# Mutations in a minibinder against a DUF596 protein

The target is a DUF596 domain-containing protein from Gammaproteobacteria.

Target sequence: MIDIDEIGSSVIKSAYGLSMGSIWQHISVECADVPDNDLLRKKIFFCILFKLLDEKRIKLANRGVLWSGSIEQQIEAIQLAWPGNPSHDENDDLDDYGMWFLAKAPCGVVWLLPDGNAIWT

Starting binder sequence: SMTPTEIVLDFVIRLTKKYIRTLKQIKEAKDGEKLEQLIYKAEILLDAVQKEYAKYKKLKKEDAAQ

The two are predicted to dock like this:
Amino acid sequence: MIDIDEIGSSVIKSAYGLSMGSIWQHISVECADVPDNDLLRKKIFFCILFKLLDEKRIKLANRGVLWSGSIEQQIEAIQLAWPGNPSHDENDDLDDYGMWFLAKAPCGVVWLLPDGNAIWT
Amino acid sequence: SMTPTEIVLDFVIRLTKKYIRTLKQIKEAKDGEKLEQLIYKAEILLDAVQKEYAKYKKLKKEDAAQ
Repeated sequence: MIDIDEIGSSVIKSAYGLSMGSIWQHISVECADVPDNDLLRKKIFFCILFKLLDEKRIKLANRGVLWSGSIEQQIEAIQLAWPGNPSHDENDDLDDYGMWFLAKAPCGVVWLLPDGNAIWT
Repeated sequence: SMTPTEIVLDFVIRLTKKYIRTLKQIKEAKDGEKLEQLIYKAEILLDAVQKEYAKYKKLKKEDAAQ
């Protein structure tokens, strides 16, 4: 049985302080045994993102500029940018979404540490 | 299952493979817009490799301290 909340909590722990691309890699490892897991991984990714934003553990940013607006508005912006037909990596170096997180995603993650410092990924 | 440190290293390896392949494409490319796109892609990949490898080193040090 797949428990999206349990996987999400595990990935938050393992990917703490890391980039979106790294978070996606951790999700992909957790889902490796599930065939046709694109929708599952996407669902887990947005559950993680919402939780981290809601708990004020991260902010989103693009080119050093922090995003504003409600959590829902920020999530919607990423969903609108989500690739409908991701480019397949013919050599299987990165998964289909790997280059999207590096080159085309509209934002990245800034981790907010308890001491007031931030990790810009 | 993989540990967080192993996952980060695996990601470094995957990024590095893509980076090397992109450099080979640059080597074979003719002048023009395609070349500019490949150079930009290579820059992104190199930056990602460096950042993720730095994270690997930090995690590896933390694991050894236990």

Nothing here has been measured: the structures and the effects on binding are all computed predictions.

Round 1. F11Y+K41N gives a predicted gain and becomes the working design. On the binder's first helix, Y11 keeps phenylalanine's packing against target G21, S22, Q25 and L94 and adds a hydrogen bond to the G21 backbone. On the second helix, N41 rests against target M99, as lysine did. The new hydroxyl is a plausible contributor, but the two mutations' effects cannot be separated.

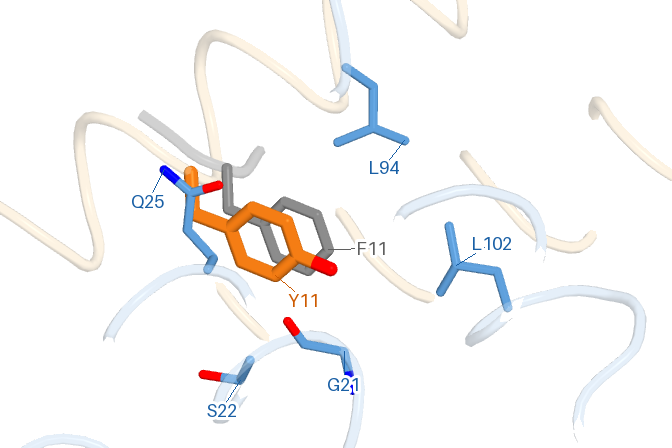
F11Y with target G21, S22, Q25 and L94, showing the old side chain in gray, the new one in orange and target residues in blue. In every panel, a dashed line is a polar contact in that particular model; the text goes by what most predictions agree on, which may be fewer bonds.

Round 2. K18R, on the first helix, brings a predicted gain and is kept. Lysine only lay against target L94, whereas arginine packs along D93, L94 and M99, hydrogen-bonds to the L94 backbone and forms a salt bridge with D96. Its broad, charged guanidinium group probably suits this acidic stretch. Binder Y11 and K55 lose hydrogen bonds to the target backbone.

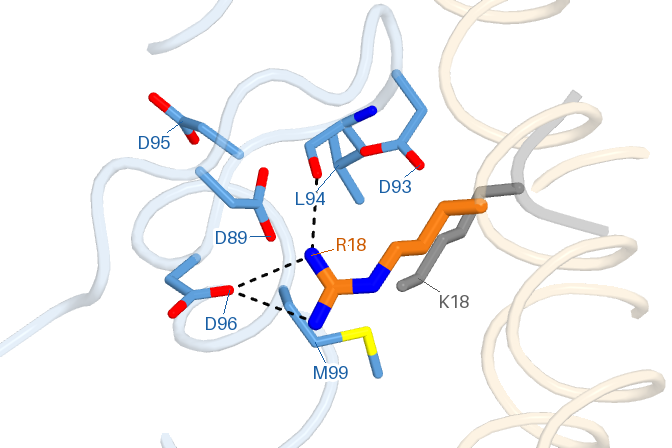
K18R with target D93, L94, D96 and M99.

Round 3. M2Q+P4T leaves predicted binding essentially unchanged, so the working design stands. In the binder's opening loop, Q2 only grazes target V29, where methionine packed. On the first helix, T4 trades proline's packing against target S14 for a hydrogen bond to its backbone, while binder D10 loses its bond to target Q25. These changes may offset one another.

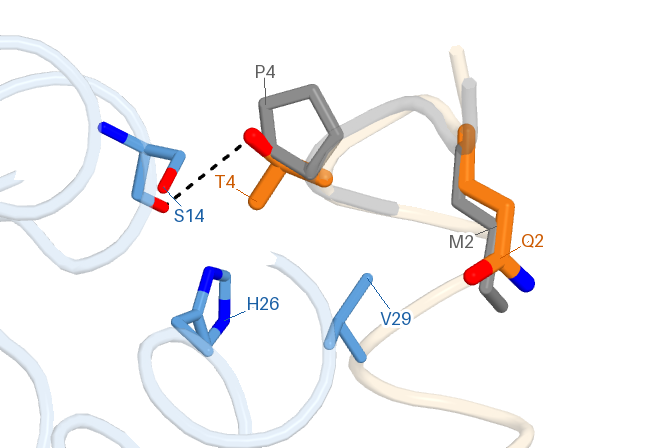
M2Q+P4T with target S14, H26 and V29.

Round 4. K17R+N41Y produces a large predicted loss and is dropped. On the first helix, R17 still lies against target D93 but lacks lysine's salt bridge to D92, so keeping a charge need not preserve its pairing. Y41 reaches target A103 as well as M99, while binder R14 loses its bond to the target D93 backbone. Either mutation could be responsible.

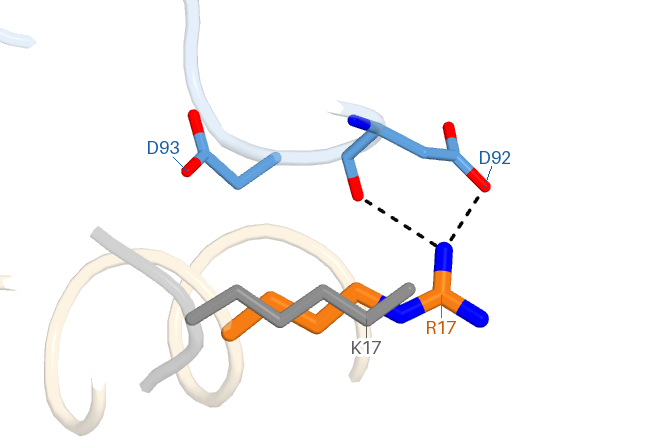
K17R beside target D92 and D93.

Round 5. With K17H+L45V, the predicted loss is large. Histidine, shorter than lysine and mostly uncharged, stays against target D93 but gives up the D92 salt bridge. The smaller V45, on the second helix, still meets target M99. Binder R14 and R18 also lose their bridges to target D92 and D96, which suggests disturbed charge pairing without showing which mutation causes it.

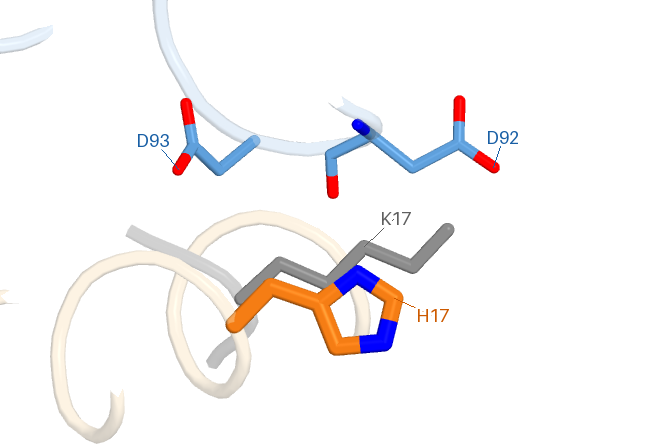
K17H beside target D92 and D93.

Round 6. N41L alone leads to a large predicted loss. Asparagine packed against target M99, but leucine merely brushes M99 and A103. On the other helix, binder R14 loses its backbone hydrogen bond with target L94, and R18 its bridge to target D96. A hydrophobic side chain near methionine sounds reasonable, yet fit seems to matter more here.

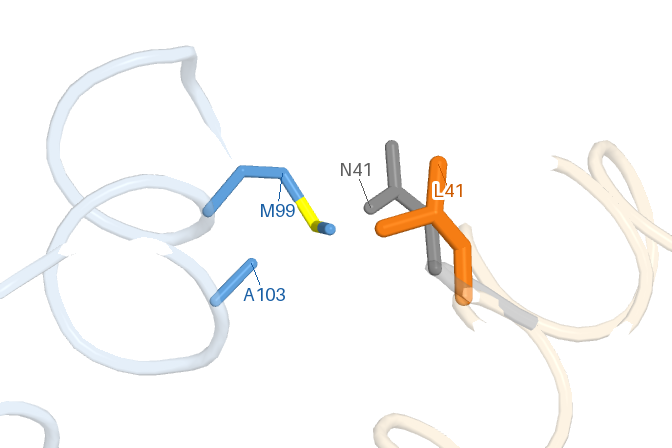
N41L near target M99 and A103.

Round 7. R21Q, on the first helix, comes out as a large predicted loss. Arginine formed salt bridges with target D89 and D93 and leaned on N91; neutral glutamine instead hydrogen-bonds to target Y97. Binder Y11 also leaves target L94, and R14 loses its bridge to target D92. The charge at position 21 probably helps hold the helix along the acidic loop.

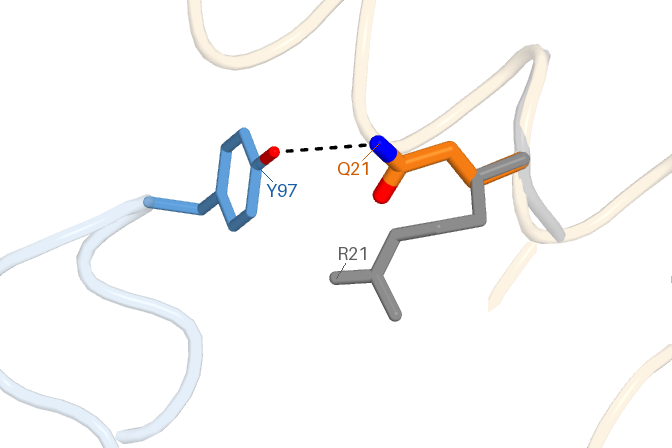
R21Q near target Y97, with the old binder laid onto the new pose.

Round 8. For Y40K+L45A, both on the second helix, the result is a large predicted loss. Y40 only skimmed target A103, while L45 packed against M99, and neither replacement keeps a stable contact. Binder L15 also parts from target L94. Shortening L45 looks the likelier cause, though this pair cannot establish that.

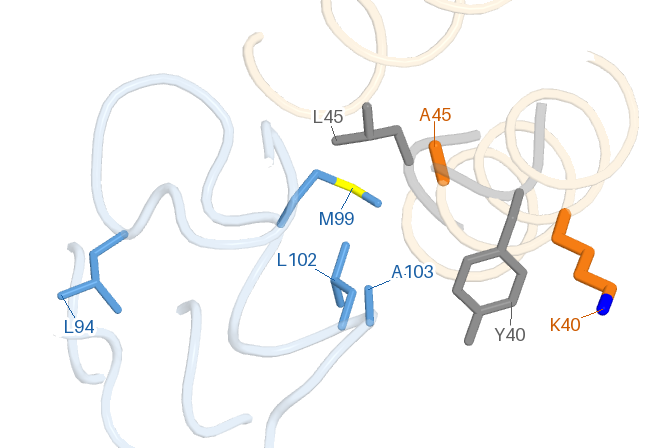
Y40K+L45A with target L94, M99, L102 and A103.

Round 9. R21E+N41H incurs a large predicted loss. H41 keeps the packing against target M99, but E21 loses arginine's hold on D89, N91 and D93. The binder shifts, and its R14 gives up the bridge to target D92 while bonding to the D95 backbone. Repulsion between glutamate and the acidic loop is a reasonable explanation, although H41 may contribute.

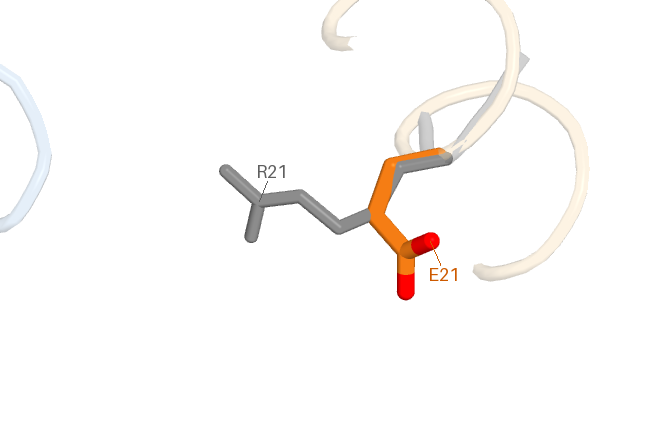
R21E, with the old binder laid onto the new pose and no target residue near enough to draw.

Round 10. P4T+Y11S registers a large predicted loss. Serine hydrogen-bonds to target Q25 but cannot replace the ring's packing across G21, S22, Q25 and L94. The binder settles differently, with T4 against target H26 rather than S14, and R14 bridging to target D96 rather than D92. The missing ring may explain the movement, though it is not tested alone.

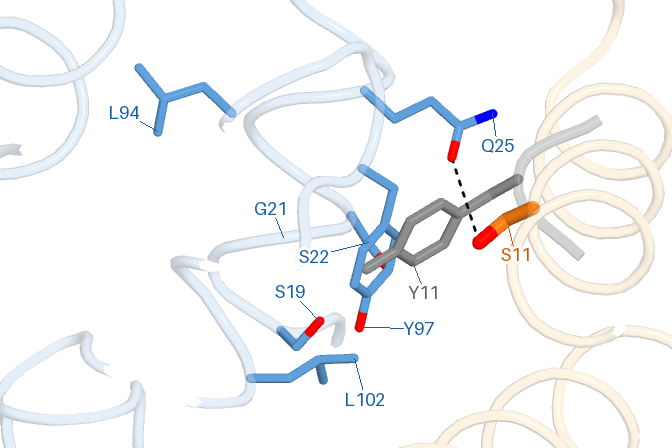
Y11S with target G21, S22, Q25 and L94.

Round 11. M2Y yields a predicted loss. Tyrosine keeps methionine's contact with target V29 and adds H26, but binder I7 no longer rests on V29. The larger ring may be gaining its contacts at a neighbor's expense.

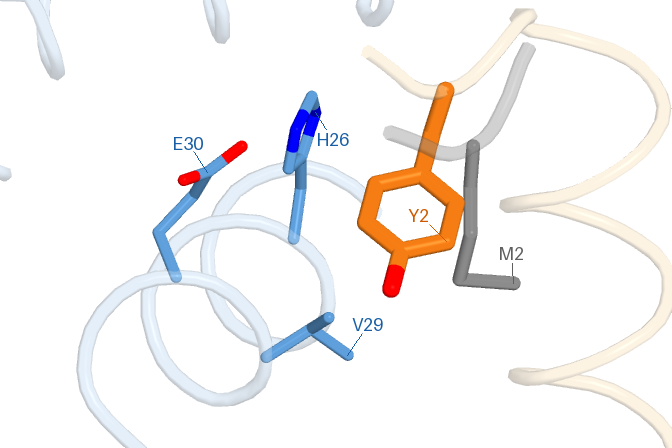
M2Y near target H26, V29 and E30, with the old binder laid onto the new pose.

Round 12. E52N, on the second helix, gives a predicted gain and joins the working design. Glutamate hardly reached target S19 and S22, whereas the shorter, neutral amide hydrogen-bonds to S22. The first helix also adjusts: binder P4 and V8 gain packing against target K13 and S14 respectively, and the I7 backbone bonds to target Q25. These additions appear to outweigh the contacts lost between binder R14 and target L94, and between binder A48 and target L102.

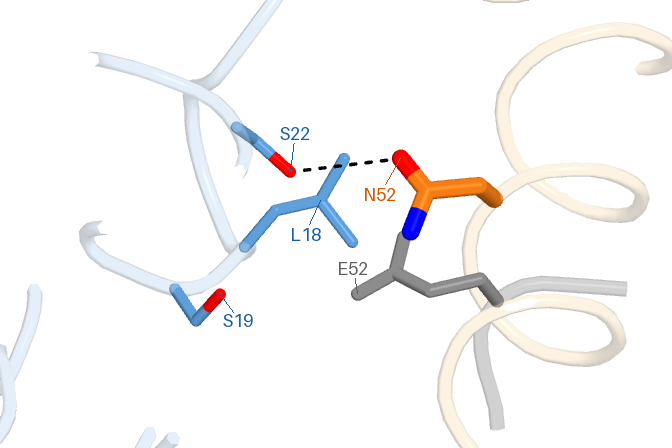
E52N with target L18, S19 and S22.

Round 13. R14H+R21S, both on the first helix, causes a large predicted loss. The arginines had bridged to target D89, D92 and D93 between them. Now H14 lies against target Y97, S21 finds no lasting partner, and the binder changes position. Removing positive charge opposite the acidic loop is the probable cause, with each mutation's share unknown.

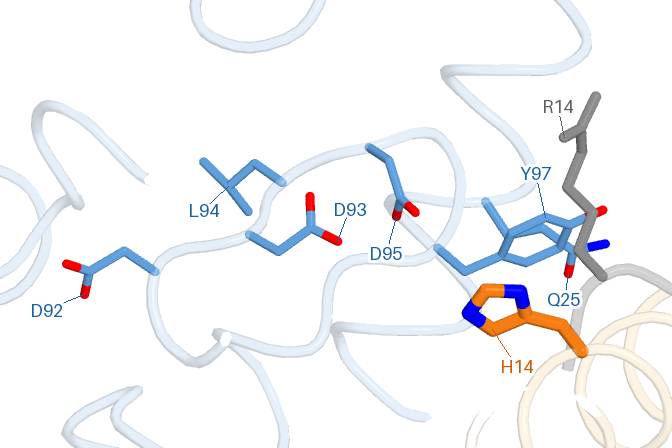
R14H with target D92, D93 and Y97.

Round 14. L45A by itself amounts to a large predicted loss. Alanine gives up leucine's packing against target M99 and scarcely reaches L102, and the first-helix contacts gained in round 12 disappear. Together with rounds 5 and 8, this suggests that position 45 needs leucine's hydrophobic reach.

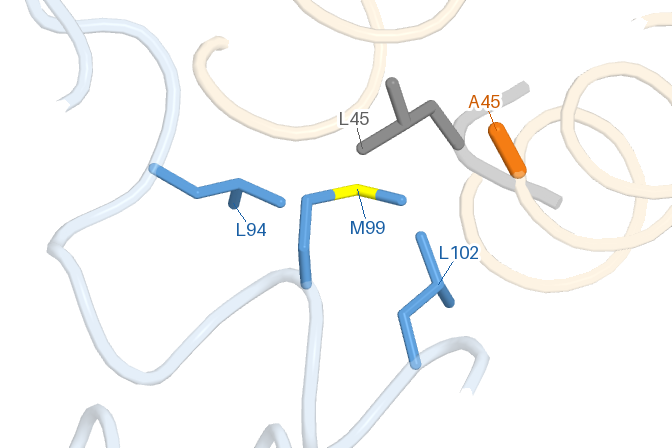
L45A with target L94, M99 and L102.

Round 15. From K51W, on the second helix, comes a large predicted loss. Lysine made only glancing contact with target L18, while tryptophan packs against L18 and T121. However, the binder moves, and its M2, P4 and V8 lose packing against target V29, K13 and S14 respectively. Accommodating the bulky ring seems to unseat the start of the chain.

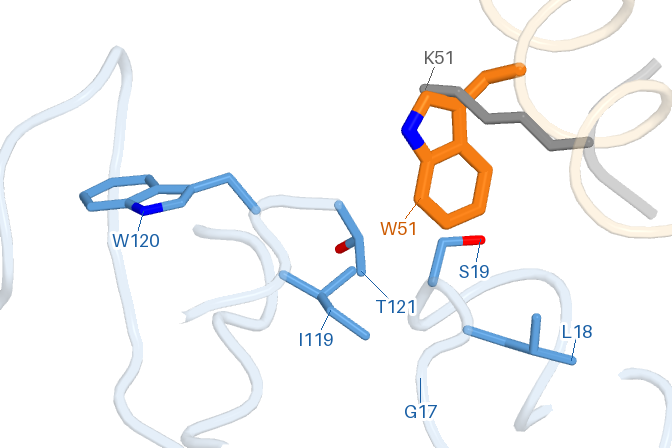
K51W near target L18, W120 and T121.

Round 16. P4T on its own shows a predicted loss and is not kept. Proline packed against target K13 and S14, and threonine retains only S14. Binder I7 and Y11 lose hydrogen bonds to target Q25 and G21, and binder V8 leaves target S14, though R14 and A48 gain contacts elsewhere. The contrast with round 3 suggests that this mutation's effect depends on the surrounding sequence.

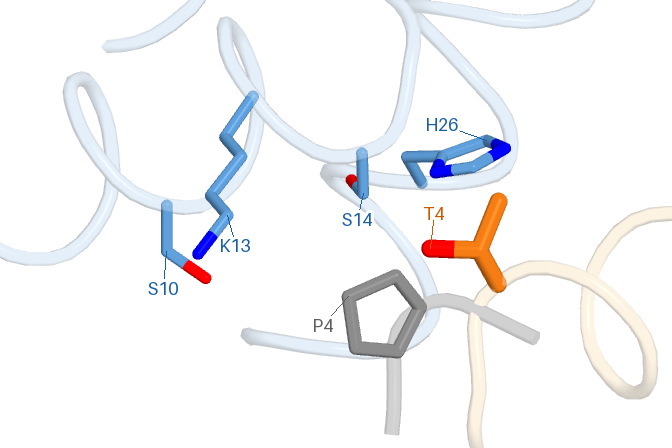
P4T with target S10, K13, S14 and H26.

The best design overall carries F11Y+K18R+K41N+E52N and shows a large predicted gain over the start.

Final binder sequence: SMTPTEIVLDYVIRLTKRYIRTLKQIKEAKDGEKLEQLIYNAEILLDAVQKNYAKYKKLKKEDAAQ

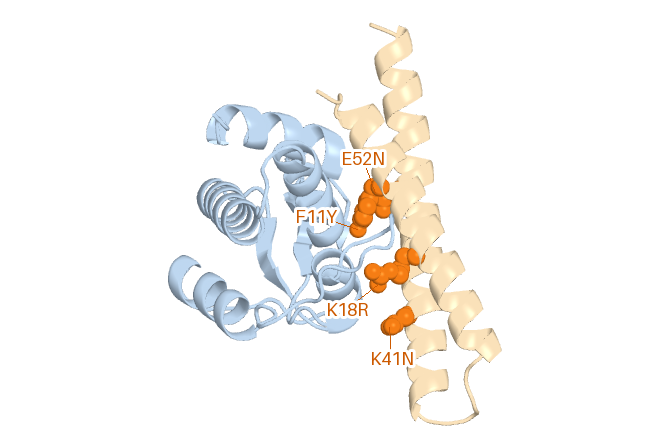
The final complex, with the target in pale blue, the binder in pale orange and the side chains that differ from the start as orange spheres.

Against this target, the predictions favor a row of positive side chains on the binder's first helix, with R14, K17, R18 and R21 facing target D89, D92, D93 and D96. Shape appears to count alongside charge, since arginine outperforms lysine at position 18. They also favor an aromatic ring at binder position 11, lying across target G21, S22, Q25 and L94, with binder M2, P4, I7 and V8 seated near the start of the chain. On the second helix, the preferred arrangement has hydrophobic I44 against target L102 and A103, L45 and the small amide N41 against target M99, and neutral N52 bonding to target S22.

The predictions argue against neutralizing or reversing the charges opposite the acidic loop, shrinking binder positions 11 or 45, and putting bulkier side chains at 2, 41 or 51. In these models, an added local contact is often a poor trade when it disturbs the rest of the interface.